# Fitting a nanobody to ferrous iron transport protein A

This site on ferrous iron transport protein A, from the Bacteroidota/Chlorobiota group, posed a mixed chemical problem. A binder had to satisfy the backbone of an exposed strand while accommodating the hydrophobic and charged side chains around it.

Target sequence: MITNPVALSKAAKGSRLVIVEVPEGRARAQLLRLGVTKGELIRCLERLPGGTVVILKHRQEIAIGVGLAAHILVVHAGAEQQGRRS

Starting nanobody: ELQLVESGGGLVQAGGSLTVSCAASGSPISRLNAGWSRQAPGKERELVAEILDDGIIYYADTVKGRFTISRDNAKNTLYLQMNSLKPEDTAMYYCAAALRLGDTGIAIVYWGQGTQVTVSG

Predicted complex (target, then binder):
């Protein structure tokens, strides 16, 4: 079942995400080296002032600027919604 | 590679002041977006303050007016001056900095091991 992809720049803090698309360009090679490629699971840890998104891949925290994050497409990986303690 | 070492934590009375430091090595702190986060037991890690490489500074609403972030580029050190401390400020304080990977829009976040600040009161 395919859910609606969203930009990483719009992902909710704390969500688990699967990468659907990574844009062409210089950033693609660096993302590949970091394991941030189609089909991989990441977690959105933080959305910083100015739109930077911090993700967790494996055990590495990676900051992705808003311009790039807007072009990385992801889908939610299921019920990450919240074991939240709201 | 980039290493961050915090120091200066301790026990302080409510209403008191404390400054924590983060010595950086492996890269000039002036070229990094760097900041402080804190985590109290049972709570999520919270960004406290950030200073960008262009000098723009951000603070969490919970610390605005009480905390001041600064850096000393000659000593390659980031500081957080904390005034008017409250018991709610009790946490492990972590230094973090983002090392850019060229002009790609990607940076690797490095963390120190933290320094404990305990506010009694």
């Amino acid at each position: 079942m395919i859910t609606n992809p969203v930009a990483l720049s719009k992902a909710a803090k704390g969500s688990r995400l699967v990468i659907v698309e990574v844009p062409e360009g210089r950033a693609r090679a660096q993302l590949l080296r970091l394991g941030v490629t189609k089909g991989e699971l990441i977690r959105c840890l933080e959305r910083l002032p100015g739109g930077t998104v911090v993700i967790l891949k494996h055990r590495q925290e990676i900051a992705i600027g808003v311009g790039l994050a807007a072009h990385i497409l992801v889908v939610h990986a299921g019920a990450e919604q919240q074991g939240r303690r709201s | 590679e980039l290493q961050l070492v915090e120091s200066g934590g301790g026990l302080v009375q409510a209403g008191g002041s404390l400054t924590v430091s983060c010595a950086a090595s492996g890269s000039p702190i002036s070229r990094l977006n760097a900041g402080w986060s804190r985590q109290a037991p049972g709570k999520e890690r919270e960004l406290v303050a950030e200073i960008l490489d262009d000098g723009i500074i951000y603070y969490a609403d919970t610390v605005k007016g009480r905390f001041t972030i600064s850096r000393d580029n000659a000593k390659n050190t980031l500081y957080l001056q904390m005034n008017s401390l409250k018991p709610e400020d009790t946490a492990m304080y972590y230094c973090a900095a983002a090392l850019r990977l060229g002009d790609t829009g990607i940076a690797i976040v490095y963390w120190g091991q933290g320094t404990q600040v305990t506010v009694s009161g």

Numbering runs sequentially along each chain, without an antibody scheme. Initially, G105, A107 and V109 in the binder's CDR3 loop formed backbone hydrogen bonds with target G65, A63 and E61, while binder I106 lay against the target's helices. All structures were computed, and each mutant's effect was judged from a prediction of its interface rather than measured. The best design at each stage served as the parent.

## R31N + V109R

Binder R31, in CDR1, had no stable contact, while V109 rested against target E61. The pair was predicted to strengthen binding and became the parent.

R109 kept the backbone bond, reached target V54 and formed salt bridges with E46 and E61. Since N31 stayed uninvolved, this charge pairing was the likelier cause.

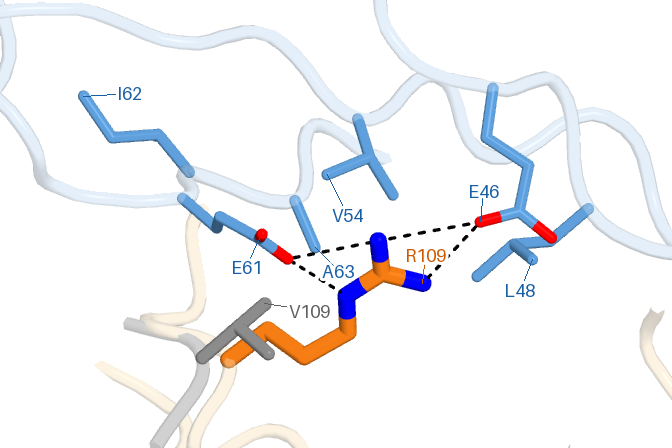
V109R near target E46, V54 and E61, with the old side chain gray, the new orange and target residues blue. The close-ups each come from a single predicted structure, whose polar contacts are dashed; the description keeps to bonds found in a majority of the models.

## L101H + A107Y

In CDR3, L101 touched target Q30, and A107 bonded to target A63. Predicted binding weakened sharply, so the parent stayed.

H101 met target L34 instead, Y107 made only the existing backbone bond, and binder I106 lost target A27 and Q30. The new rings may have disturbed the loop's seating.

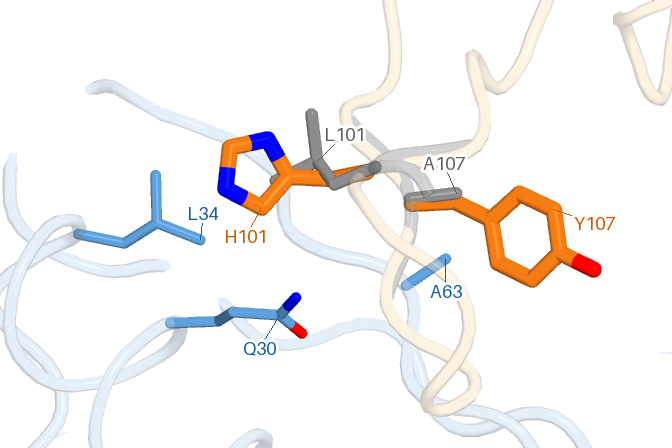
L101H and A107Y with target Q30, L34 and A63.

## L52A + R109I

L52, in CDR2, lacked a steady partner, whereas R109 bridged two target glutamates. This mutant was predicted to weaken binding and was dropped.

I109 lay against target V54, E61 and A63, but probably could not make up for the salt bridges. Binder L47 and Y58 also left target P49.

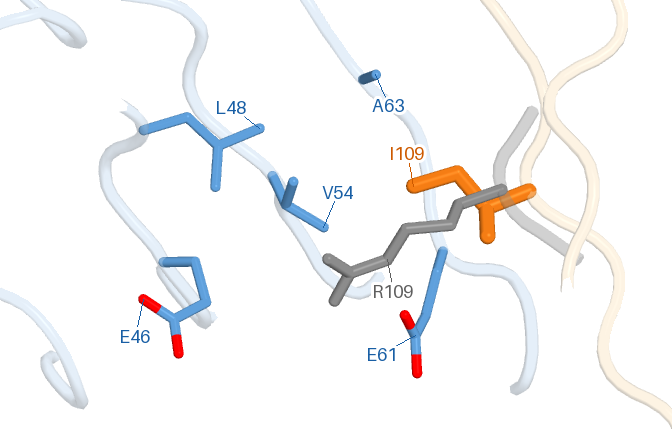
R109I with target E46, V54, E61 and A63.

## A34T + A107G

Binder A34, in CDR1, made no lasting contact, and A107 held target A63 through its backbone. Together the edits were predicted to strengthen binding, and both were carried forward.

Unchanged contacts left the gain unexplained. Glycine might have eased the strand pairing, or threonine might have acted within the nanobody.

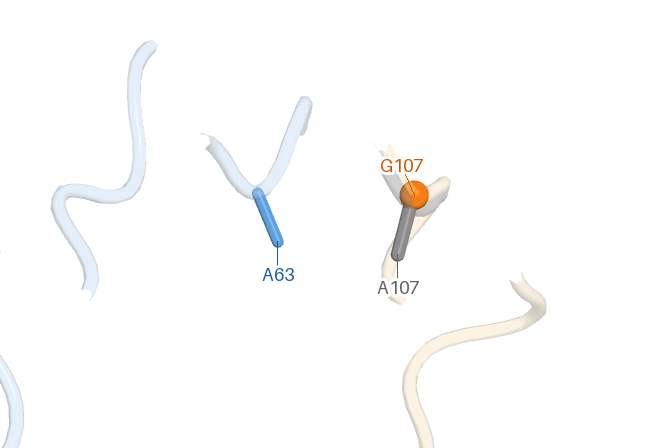
A107G beside target A63.

## L52A + I56T + D103N

Neither L52 nor I56 in CDR2 consistently touched the target, but D103 in this parent's CDR3 formed a salt bridge with target R26. Predicted binding was essentially unchanged, and the parent was retained.

A52 grazed target G50, and N103 only brushed R26. The salt bridge therefore seemed dispensable, unless the other edits masked its loss.

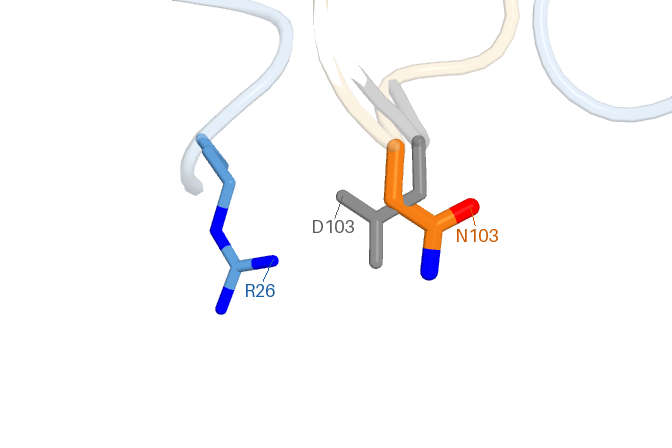
D103N beside target R26.

## P28S + A98I + D103N

P28, in CDR1, had no regular partner. In CDR3, A98 skimmed target A63 and D103 paired with target R26. The combination was predicted to strengthen binding and became the parent.

I98 settled against A63, while S28 and N103 made no steady contact. Binder L52 gained target P49, and I108 gained target I62, although T104 left target A27. The larger side chain at 98 plausibly filled space that alanine had left open.

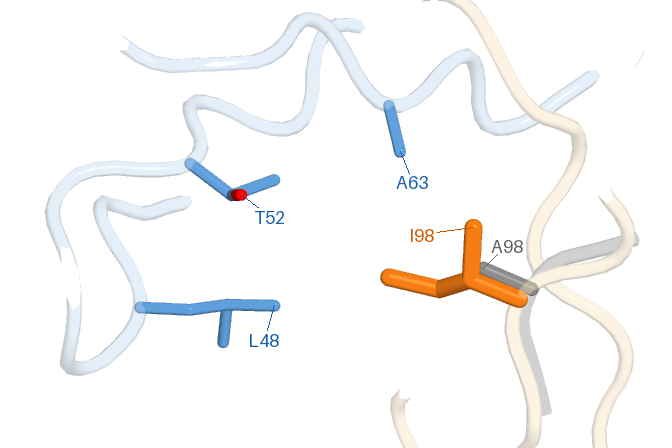
A98I with target L48, T52 and A63.

## Y58R + G105E + I108T

Y58, in CDR2, rested on target P49, G105 bonded to target G65, and I108 touched target L34 and I62. These edits were predicted to weaken binding greatly and were discarded.

R58 still reached P49, and E105 added contacts with target L68, but T108 traded its hydrophobic partners for target Q60. That trade, or a charge placed beside leucine, may have been costly.

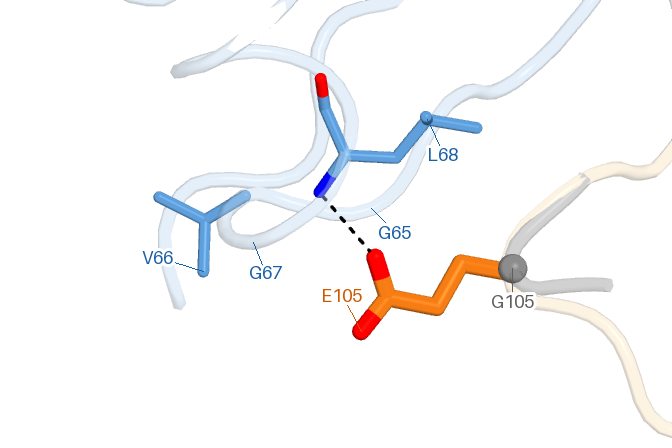
G105E with target G65 and L68.

## Y58N + I98A

Binder Y58 and I98 lay against target P49 and A63, respectively. Shortening both was predicted to weaken binding severely, leaving the parent in place.

Neither replacement held a contact, and binder L52 also lost P49. Reduced packing was the likely cause, though each edit's share was unknown.

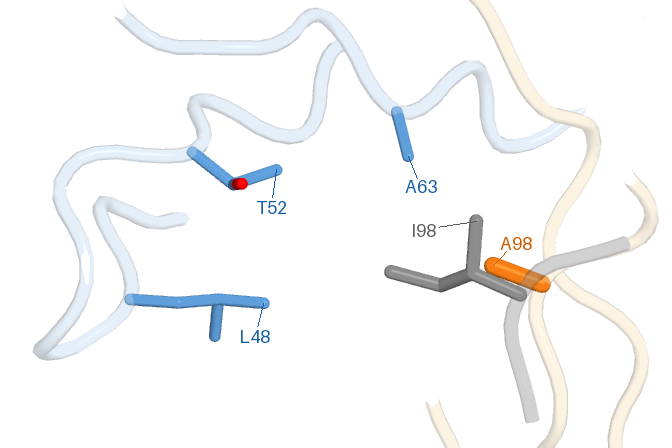
I98A with target L48, T52 and A63.

## E50M + R109F

E50, in CDR2, grazed target L48 and P49, while R109 paired with target E46 and E61. Binding was predicted to weaken substantially, and neither edit was kept.

Both new side chains reached L48, and F109 also covered target V54, E61 and A63. The added hydrophobic contact apparently could not replace the salt bridges.

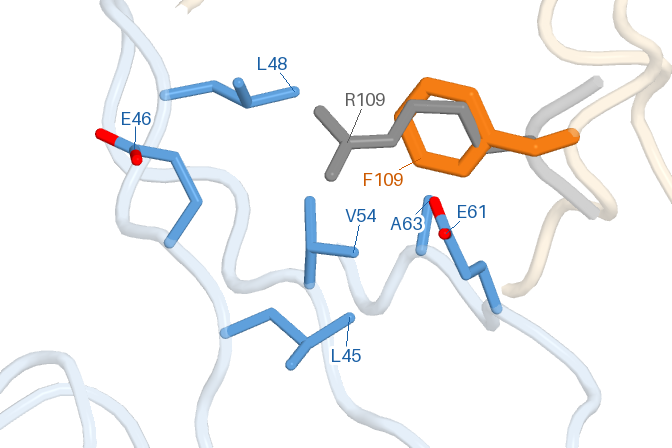
R109F with target E46, L48, V54 and E61.

## T104V + G105V + R109V

In CDR3, T104 touched target R26, G105 bonded to target G65, and R109 engaged the glutamates. Three valines greatly weakened predicted binding, so the parent stood.

The backbone bonds survived and V105 reached target L68, but V104 made only glancing contacts. Lost salt bridges and looser packing elsewhere probably both contributed.

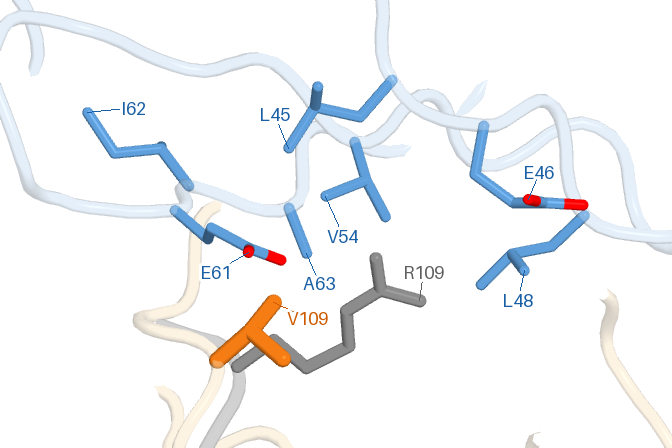
R109V with target E46, V54 and E61.

## L52Y + R109Y

Binder L52 sat against target P49, and R109 spanned the target's acidic pair. The two tyrosines were predicted to weaken binding markedly and were set aside.

Y52 scarcely reached P49. Y109 kept target V54 and E61, but its neutral hydroxyl was presumably a poor substitute for a positive charge.

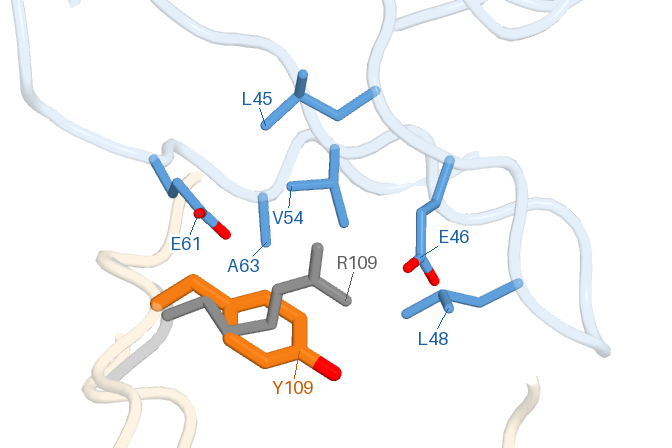
R109Y with target E46, V54 and E61.

## G107A + R109V

Binder G107 bonded to target A63, and R109 paired with target E46 and E61. Restoring their starting residues was predicted to weaken binding steeply, and the parent remained.

Both backbone bonds persisted, but the salt bridges vanished and binder L47, L52 and Y58 all left target P49. Strand pairing alone seemed insufficient to preserve the wider interface.

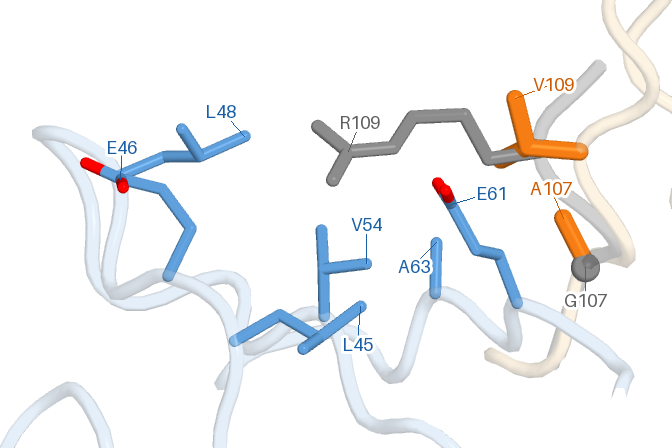
G107A and R109V with target E46, E61 and A63.

## E50L + I106P + G107A

Binder E50 brushed target L48 and P49, I106 nestled among target A27, Q30, L31 and L68, and G107 bonded to target A63. A large weakening of binding was predicted, and the mutant was rejected.

The nanobody shifted, leaving P106 without a stable contact, A107 against target P5 and L50 grazing target V18, V20 and V75. Proline restricts the backbone and lacks an amide hydrogen, so it may have disrupted the loop while removing isoleucine's packing.

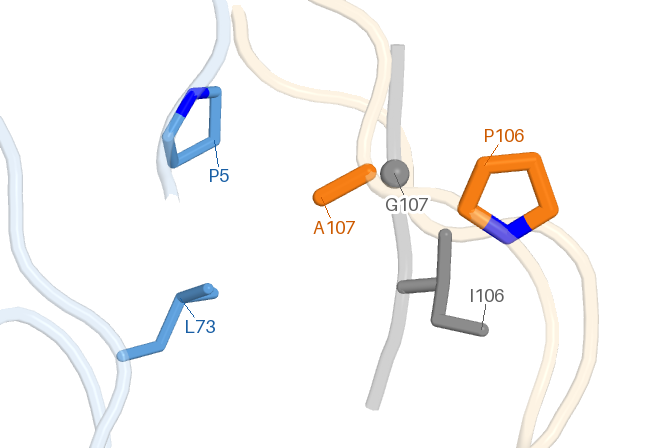
I106P and G107A near target P5 and L73, with the old binder laid onto the new pose.

## G107F + R109V

Binder G107 met target A63 through its backbone, while R109 supplied two salt bridges. This pair was predicted to weaken binding considerably and was not adopted.

F107 added packing against A63, but V109 lacked the charge and the contacts with target P49 disappeared. The ring apparently could not offset those losses.

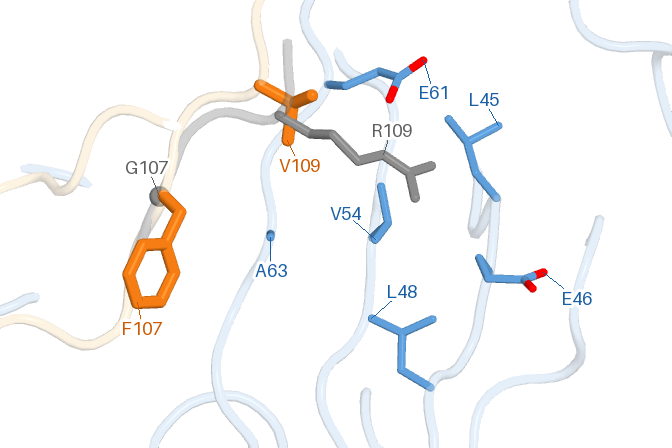
G107F and R109V with target E46, E61 and A63.

## L52A + R109I

These edits recurred in a parent whose L52 now touched target P49, with R109 still bridging the glutamates. Predicted binding weakened sharply, and the parent was kept.

A52 lost P49, and I109 packed without salt bridges. The penalty exceeded the earlier one, perhaps because L52 now had a contact to lose.

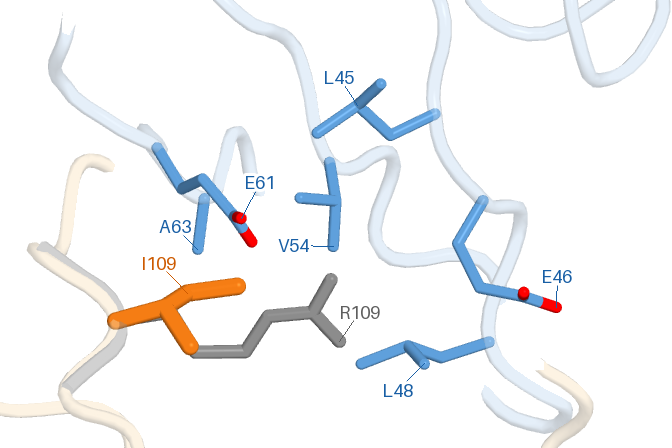
R109I with target E46, V54, E61 and A63.

## I106F + R109N

Binder I106 fitted against the target's helices, and R109 held target E46 and E61. The mutant was predicted to weaken binding drastically and was discarded.

No reliable pose emerged, so contacts could not explain the result. Crowding by phenylalanine and loss of charge remained possibilities.

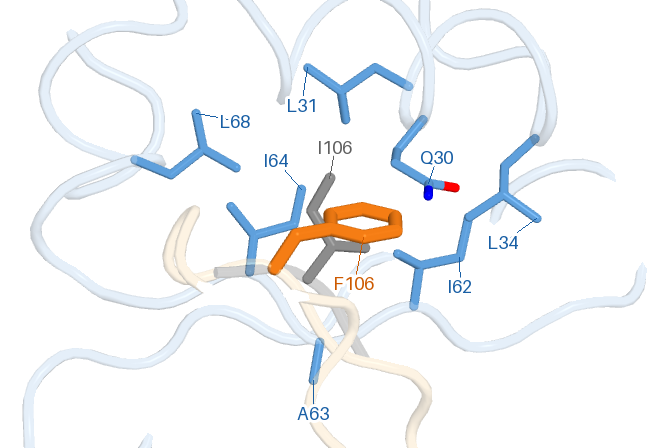
I106F with target Q30, L31, L34 and L68.

## A binder for this site

The best design carried P28S + R31N + A34T + A98I + D103N + A107G + V109R. Together these were predicted to strengthen binding greatly over the start, with a confidently modelled interface.

Final sequence: ELQLVESGGGLVQAGGSLTVSCAASGSSISNLNTGWSRQAPGKERELVAEILDDGIIYYADTVKGRFTISRDNAKNTLYLQMNSLKPEDTAMYYCAAILRLGNTGIGIRYWGQGTQVTVSG

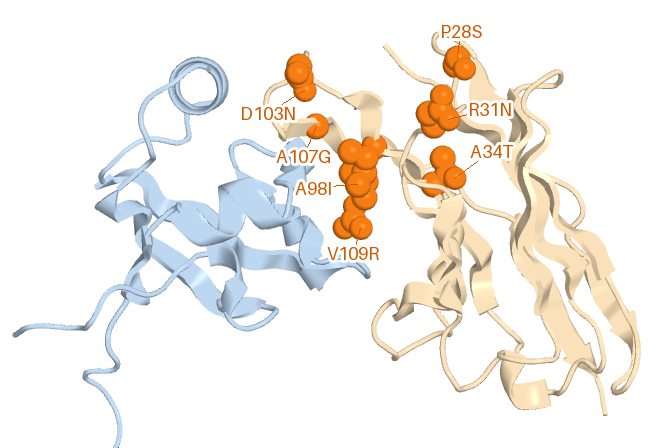
The final complex, with the target pale blue, the binder pale orange and side chains that differ from the start as orange spheres.

The predictions favored a CDR3 whose backbone at 105, 107 and 109 paired with target G65, A63 and E61, with glycine at the first two positions and arginine at the third to reach target E46 and E61. They also favored aliphatic side chains around this pairing: binder I106 against the helices, I108 against target L34 and I62, and I98 against target A63. Binder L47, L52 and Y58 added nonpolar surfaces around target P49, whereas the salt bridge to target R26 appeared optional.

Because no edit was tested alone, these preferences remained inferences. The predictions argued against uncharged residues at binder position 109, proline or phenylalanine at 106, aromatic bulk at 107, and smaller side chains that gave up packing at 58, 98 or 108.